Biochemist: The target is a DUF2383 domain-containing protein from Halomonas, with this sequence: MNDIAPLTLLAQDRLTLASGLESRDLQRYRRLAQALAKRHADISRVVAGLGAECEQQLEALTEAAERMELTACVSRDEASAIPAVEAMGVDQALKEALDAADEASRLSRLLLDTNATPELETALLAFARHKQQECSQLRECLAVHVK

The starting minibinder is: MSRRYFRRFRRSFGGFDNEELIRELREILREIADEMERLLEQIRAIYDEIREEGRPPNPEDARELEQLFKQFLEDLREYVEIFRELFRLERRSQ

Folding the sequences together gives this model.
């Protein structure tokens, strides 16, 4: 079972997971930015910025996938305009976003540290760096809002 | 469906609603991530040993590394499968 197929599957799995995590977080940030726009405009702007960064990472992953002819593995969540309805408070919503980003940061490090596909290296490094930055920014939002 | 998810699901099968299933899948994902991290630490330990001794890997090192990487790849595949199912469930409205 140690033939060329395992290397191809690894690239497919890495693209599927990285893009899936970014797509999930992008949707979450878009919903949060909408929900926070009126009462917490400063936090809403930060979260919208995080969403824009997720879009940039998805584009970079797509470009890497195109070079490898694996674009079918990139998740592009095309969920039809799901209304952002939040029943939880700002603290809980930010904490859940941080938990998700922390999971993604953990996985991004695993994907990067075990990567054997040179075509993915730059995109995976950027992805891991961005997830770490997202966690830091969300922690700052939580710290400021607690007051 | 992955064999780890299938085994967990079989043991707890019967009466799961979506919220319980989502919680179970998240726990399985956490367990797989923990195992992947342990596998990486074992791999690094073998490379550190070889480097410290100043020797090339012997056949026993090669077999152990191959087995650890195989387990890591299986775990990664399983993580992806469960993540896709979790993502699908979380997108559904109640």
């Amino acid at each position: 079972m140690n033939d060329i197929a395992p290397l191809t599957l690894l690239a497919q799995d890495r693209l599927t997971l990285a893009s899936g995590l970014e797509s999930r977080d992008l949707q979450r940030y878009r919903r949060l930015a909408q929900a926070l726009a009126k009462r917490h405009a400063d936090i809403s702007r930060v979260v919208a910025g995080l969403g824009a960064e997720c879009e940039q990472q998805l584009e970079a992953l797509t470009e890497a996938a195109e070079r490898m002819e694996l674009t079918a593995c990139v998740s592009r969540d095309e969920a039809s305009a799901i209304p952002a309805v939040e029943a939880m408070g700002v603290d809980q919503a930010l904490k859940e976003a941080l938990d998700a980003a922390d999971e993604a940061s953990r996985l991004s490090r695993l994907l990067l540290d075990t990567n054997a596909t040179p075509e993915l290296e730059t995109a995976l490094l950027a992805f891991a760096r961005h997830k770490q930055q997202e966690c830091s920014q969300l922690r700052e939002c939580l710290a400021v809002h607690v007051k | 469906m992955s064999r780890r998810y299938f085994r967990r699901f079989r043991r707890s099968f019967g009466g799961f609603d979506n919220e319980e299933l989502i919680r179970e899948l998240r726990e399985i994902l956490r367990e797989i991530a923990d195992e992947m991290e342990r596998l990486l630490e074992q791999i690094r330990a073998i490379y550190d040993e070889i480097r410290e001794e100043g020797r090339p890997p012997n056949p026993e090192d090669a077999r152990e590394l191959e087995q650890l990487f195989k387990q890591f790849l299986e775990d990664l595949r399983e993580y992806v499968e469960i993540f896709r199912e979790l993502f699908r469930l979380e997108r559904r409205s109640q």

Structural biologist: Every structure here, and every verdict on whether a change helps, hurts or preserves binding, is computed rather than measured.

Biochemist: Claim: the R77N candidate is predicted to bind better than the starting design. Agree or disagree?

Structural biologist: Disagree; it is predicted to bind far worse. R77, on the binder's third helix, forms a salt bridge with target D13. With asparagine there, no reliable complex emerges. A short, neutral side chain probably cannot replace arginine's reach and charge.

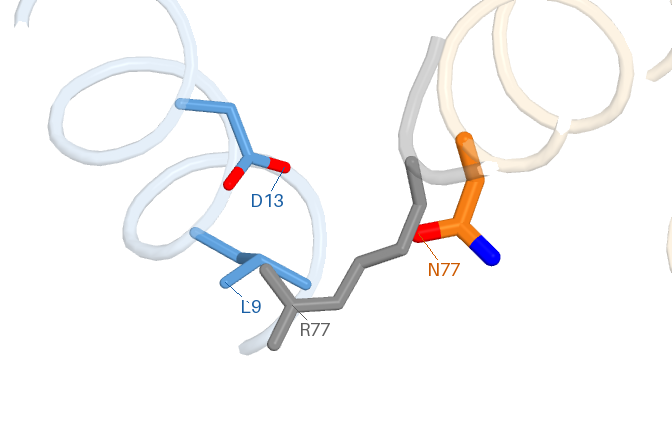
R77N near target L9 and D13, with the old side chain gray, the new one orange and target residues blue. These views use one predicted model apiece and draw its polar contacts as dashes; only those that persist from model to model count as bonds in the text.

Biochemist: Does E37Q weaken or strengthen the binder's predicted grip?

Structural biologist: It weakens it greatly. E37, on the binder's second helix, lies against target R106 and L110 and forms a salt bridge with that arginine. The glutamine version has no dependable placement. Since glutamine is nearly the same size, the missing negative charge is the likely cause.

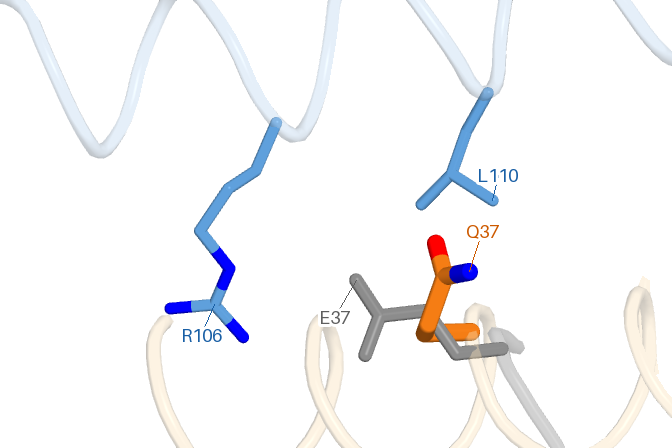
E37Q with target R106 and L110.

Biochemist: Compared with the running best, does L73F/R77Q/V80F/F87M improve predicted binding?

Structural biologist: No, it declines sharply, and the binding mode becomes uncertain. All four sit on the binder's third helix. Originally, L73 touches target L10, R77 pairs with D13, V80 rests on D13, T16 and L17, and F87 meets target R24 and D77. Removing the charge at 77 again is suspect, as is crowding at 80, but neither is isolated here.

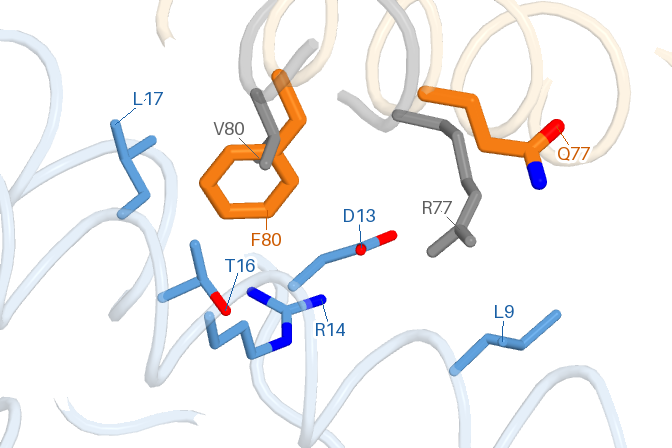
V80F and R77Q laid onto the earlier design's pose, with target L9, D13, R14, T16 and L17.

Biochemist: True or false: E37S is expected to cost the binder some binding.

Structural biologist: True, a great deal, and no convincing complex remains. Serine lacks both the charge to pair with target R106 and the length to cover L110. Together with E37Q, this suggests that polarity alone is insufficient here.

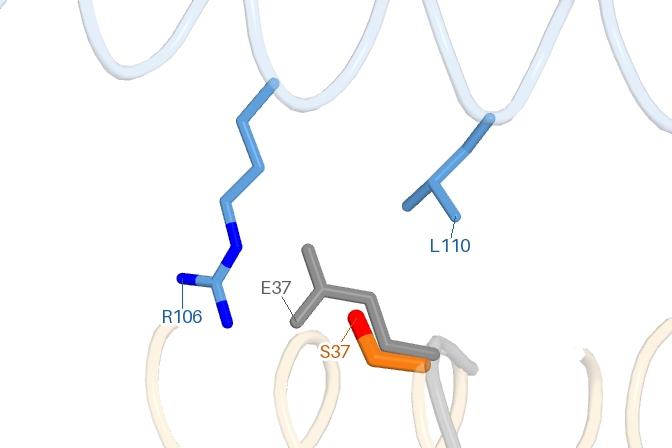
E37S laid onto the earlier design's pose, with target R106 and L110.

Biochemist: Choose one label for the predicted effect of Y79R: beneficial, detrimental or neutral.

Structural biologist: Detrimental, strongly so. The binder's Y79, on the third helix, sets its ring against target L17 and L107 and hydrogen-bonds to E103. Arginine could in principle pair with that glutamate, yet the candidate cannot be placed reliably. A charged group is probably a poor substitute for a ring beside two leucines.

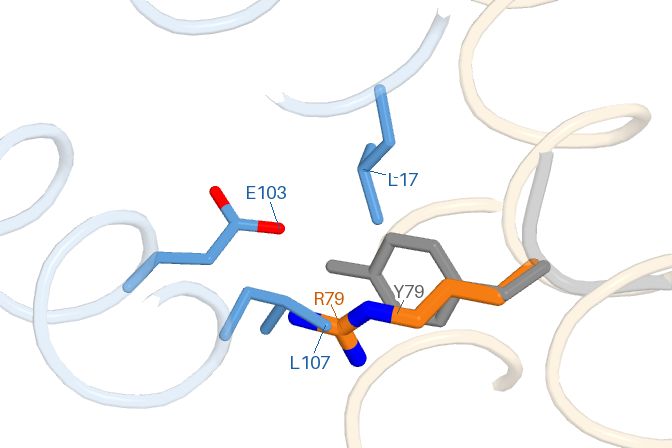
Y79R laid onto the earlier design's pose, with target L17, E103 and L107.

Biochemist: Claim: E66R gives a better predicted binder than the running best. Agree or disagree?

Structural biologist: Disagree; it is expected to bind worse. Position 66, on the binder's third helix, makes no lasting target contact as either residue. Farther along, the salt bridge between binder R91 and target D77 disappears. The charge reversal may act indirectly, but the local contacts do not explain the decline.

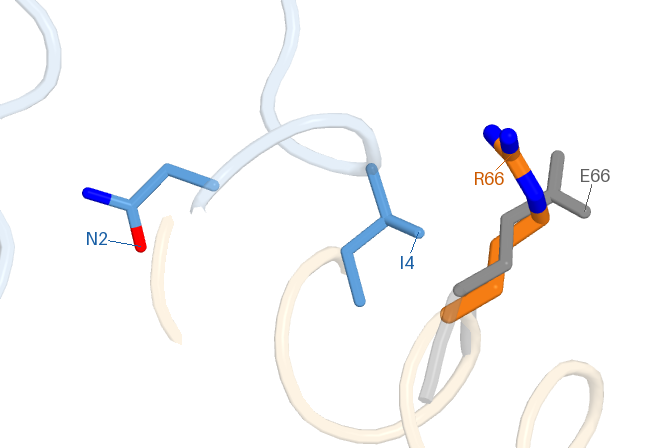
E66R with target N2 and I4.

Biochemist: Does F83I weaken or strengthen the modelled grip?

Structural biologist: It weakens it severely. F83, on the binder's third helix, covers target L17, G20 and L21, while the isoleucine version finds no clear binding mode. Glycine has no side chain, so it leaves room on a helix surface that a broad ring can presumably fill better than a smaller, branched group.

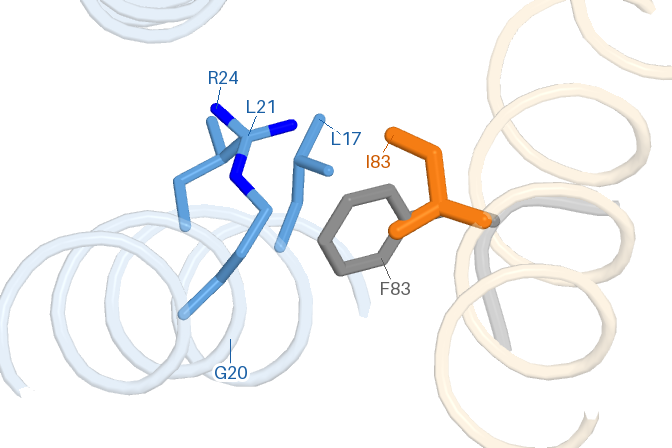
F83I laid onto the earlier design's pose, with target L17, G20, L21 and R24.

Biochemist: Does the F83N version have better predicted binding than the running best?

Structural biologist: No, it falls steeply, again without a trustworthy complex. Asparagine offers a small polar group to the mostly nonpolar patch around target G20. With isoleucine also faring badly, both the size and the hydrophobicity of phenylalanine seem useful.

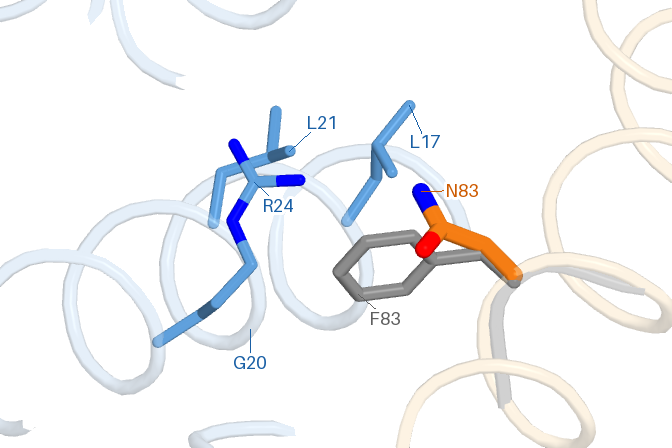
F83N laid onto the earlier design's pose, with target L17, G20, L21 and R24.

Biochemist: True or false: D34E/E66T/F72E/V80I would cost some predicted binding.

Structural biologist: True, the loss is large and the new contacts are uncertain. In the running best, D34 on the second helix pairs with target R106. On the third, E66 has no stable partner, F72 touches target T114, and V80 meets D13, T16 and L17. Swapping a ring for a charge at 72 is the most drastic change chemically, but the four effects cannot be separated.

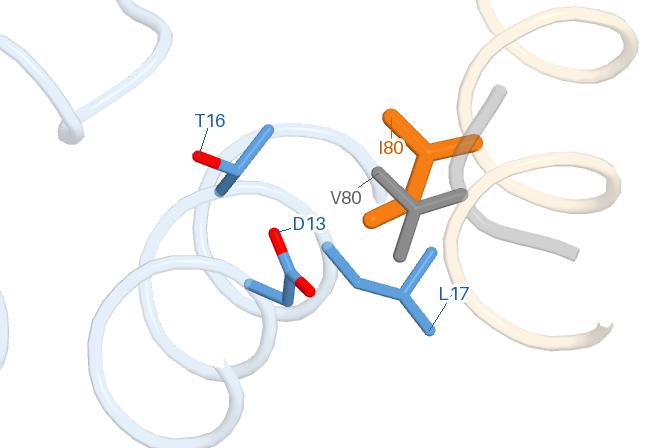
V80I with target D13, T16 and L17.

Biochemist: Choose one label for F72L in the predictions: beneficial, detrimental or neutral.

Structural biologist: Detrimental, by a wide margin. The binder's F72 lies against target T114, and leucine leaves the complex poorly defined. Leucine is still hydrophobic, so the ring's flat shape or longer reach probably matters. The starting design remains the running best.

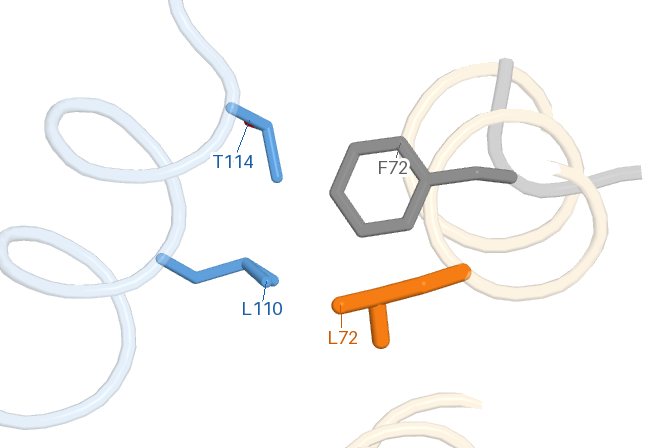
F72L with target L110 and T114.

Biochemist: Claim: the L73Q candidate is predicted to outperform the running best. Agree or disagree?

Structural biologist: Agree, it is predicted to bind far better and becomes the running best. Binder position 73 touches target L10 both before and after, so the contacts do not account for the gain. Glutamine may suit a partly exposed site, keeping its carbon chain against L10 while its amide faces water, but that is conjecture.

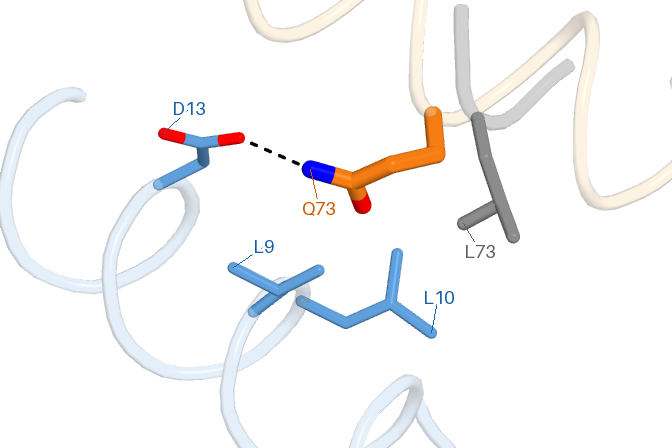
L73Q with target L9, L10 and D13.

Biochemist: With L73Q carried forward, does F72H weaken or strengthen the predicted grip?

Structural biologist: It weakens it. In the running best, F72 reaches both target L110 and T114; histidine keeps only T114. Its smaller, more polar ring apparently covers less of this surface. As with leucine, the comparison favors phenylalanine, which stays.

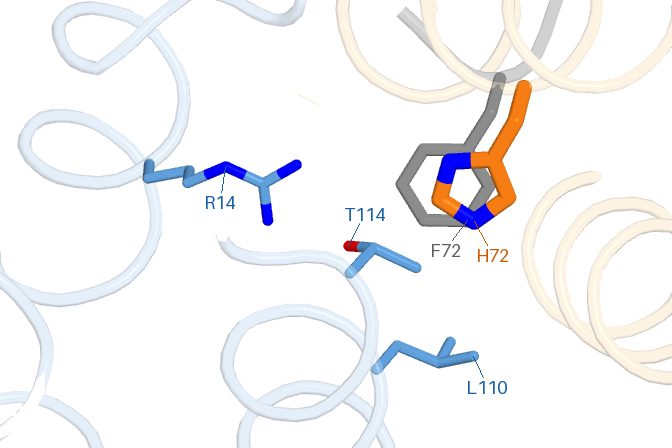
F72H with target R14, L110 and T114.

Biochemist: Does A33S/D34E/Y79F/F87Y improve on the running best's computed binding?

Structural biologist: No, it drops heavily, with no credible placement. Beforehand, binder A33 on the second helix touches target R106, and D34 forms a salt bridge with it. Y79 contacts target L17, L107 and E103, while F87 only grazes Q27 and E78. Each substitution is modest, though Y79F removes the hydroxyl that bonds to E103. D34E now appears in two poor combinations, but neither singles it out.

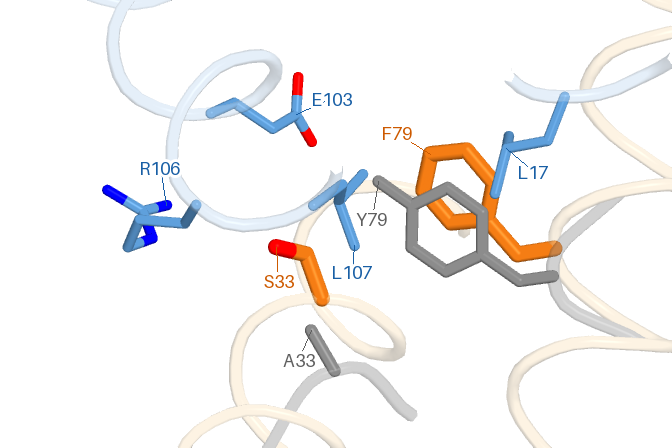
Y79F and A33S with target L17, E103, R106 and L107.

Biochemist: True or false: R30K is predicted to give up some binding.

Structural biologist: False; predicted binding is about the same. Both side chains, on the binder's second helix, merely brush target R106, so exchanging one positive residue for another plausibly changes little. Binder L40 loses its contact with target T114 at no evident cost. The running best keeps R30.

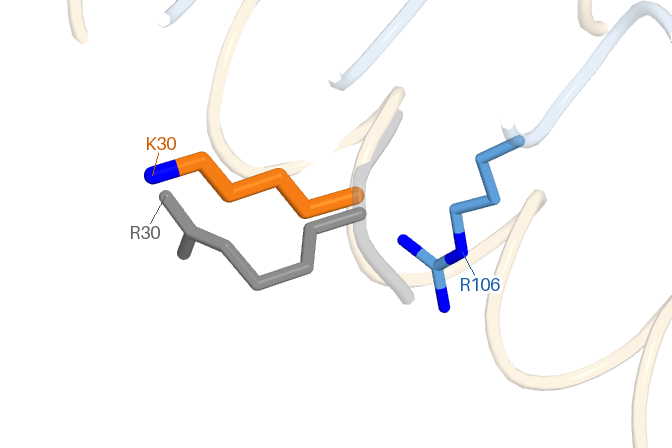
R30K with target R106.

Biochemist: Choose one label for the expected effect of Y79N: beneficial, detrimental or neutral.

Structural biologist: Detrimental, and markedly so, with no well-defined complex. Asparagine can form hydrogen bonds, but it is probably too short and polar to replace tyrosine against target L17 and L107. Like Y79R, this points to the value of the ring.

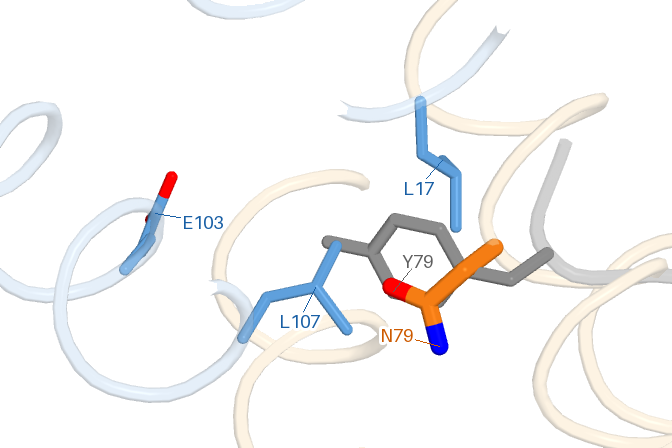
Y79N with target L17, E103 and L107.

Biochemist: Claim: A33I/E35I/K70N/V80I is a better predicted binder than the running best. Agree or disagree?

Structural biologist: Agree, it is predicted to bind better, and all four substitutions are kept. Binder A33 touches only target R106, whereas I33 spans E103, R106 and L107. On the third helix, V80 rests on target T16, while I80 meets D13 and L17. Binder positions 35 and 70 have no persistent target contact before or after.

Elsewhere, binder R30 gains a salt bridge with target E103 and L40 gains contact with L110. Binder E37 no longer packs closely against R106, though their salt bridge survives, and Y79 loses its hydrogen bond to E103. Fuller packing by I33 and I80 is a plausible explanation, but no single substitution can take the credit, and V80I also appears in an earlier, poor combination.

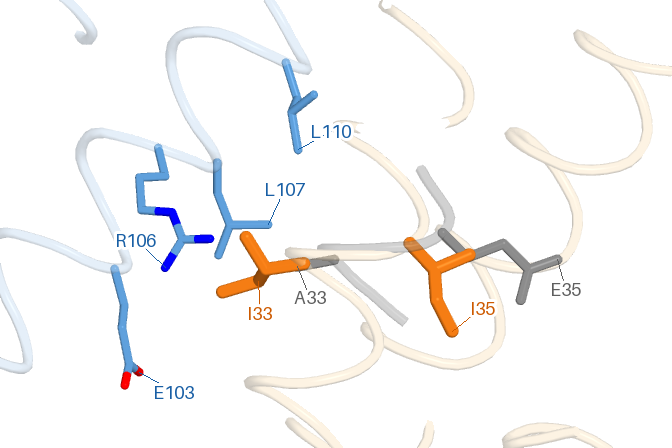
A33I and E35I with target E103, R106, L107 and L110.

Biochemist: Which design comes out best overall?

Structural biologist: That last candidate, which carries A33I/E35I/K70N/L73Q/V80I. It is predicted to bind far better than the start, with a confidently modelled interface. Its sequence is: MSRRYFRRFRRSFGGFDNEELIRELREILREIIDIMERLLEQIRAIYDEIREEGRPPNPEDARELEQLFNQFQEDLREYIEIFRELFRLERRSQ

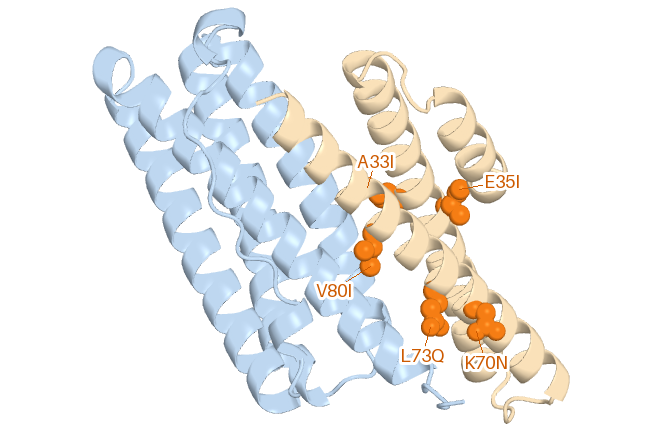
The whole final complex, with the target pale blue, the binder pale orange and side chains that differ from the start as orange spheres.

Biochemist: What does this target want from a binder?

Structural biologist: The predictions favor two helices presenting a hydrophobic face bordered by matched charges. Aromatic rings carry much of that face: binder F72 on target L110 and T114, Y79 on L17 and L107, and F83 on G20, L21 and R24. Y79's ring seems more important than its hydrogen bond, which the best design lacks. Binder I33, M36, L40, L76 and I80 fill in around them, although their individual contributions are untested.

Among the charges, the clearest preferences are for an acidic E37 facing target R106 and a long, basic R77 facing target D13. Binder R30, D34 and R44 add salt bridges to target E103, R106 and D113, respectively. At binder position 73, beside target L10, glutamine is favored over leucine.

The predictions argue against neutralizing binder positions 37 or 77 and against replacing the rings at 72, 79 or 83 with smaller or charged side chains, even hydrophobic ones in the case of 72 and 83. E66R also cautions against assuming that a charge reversal away from the contacts is harmless.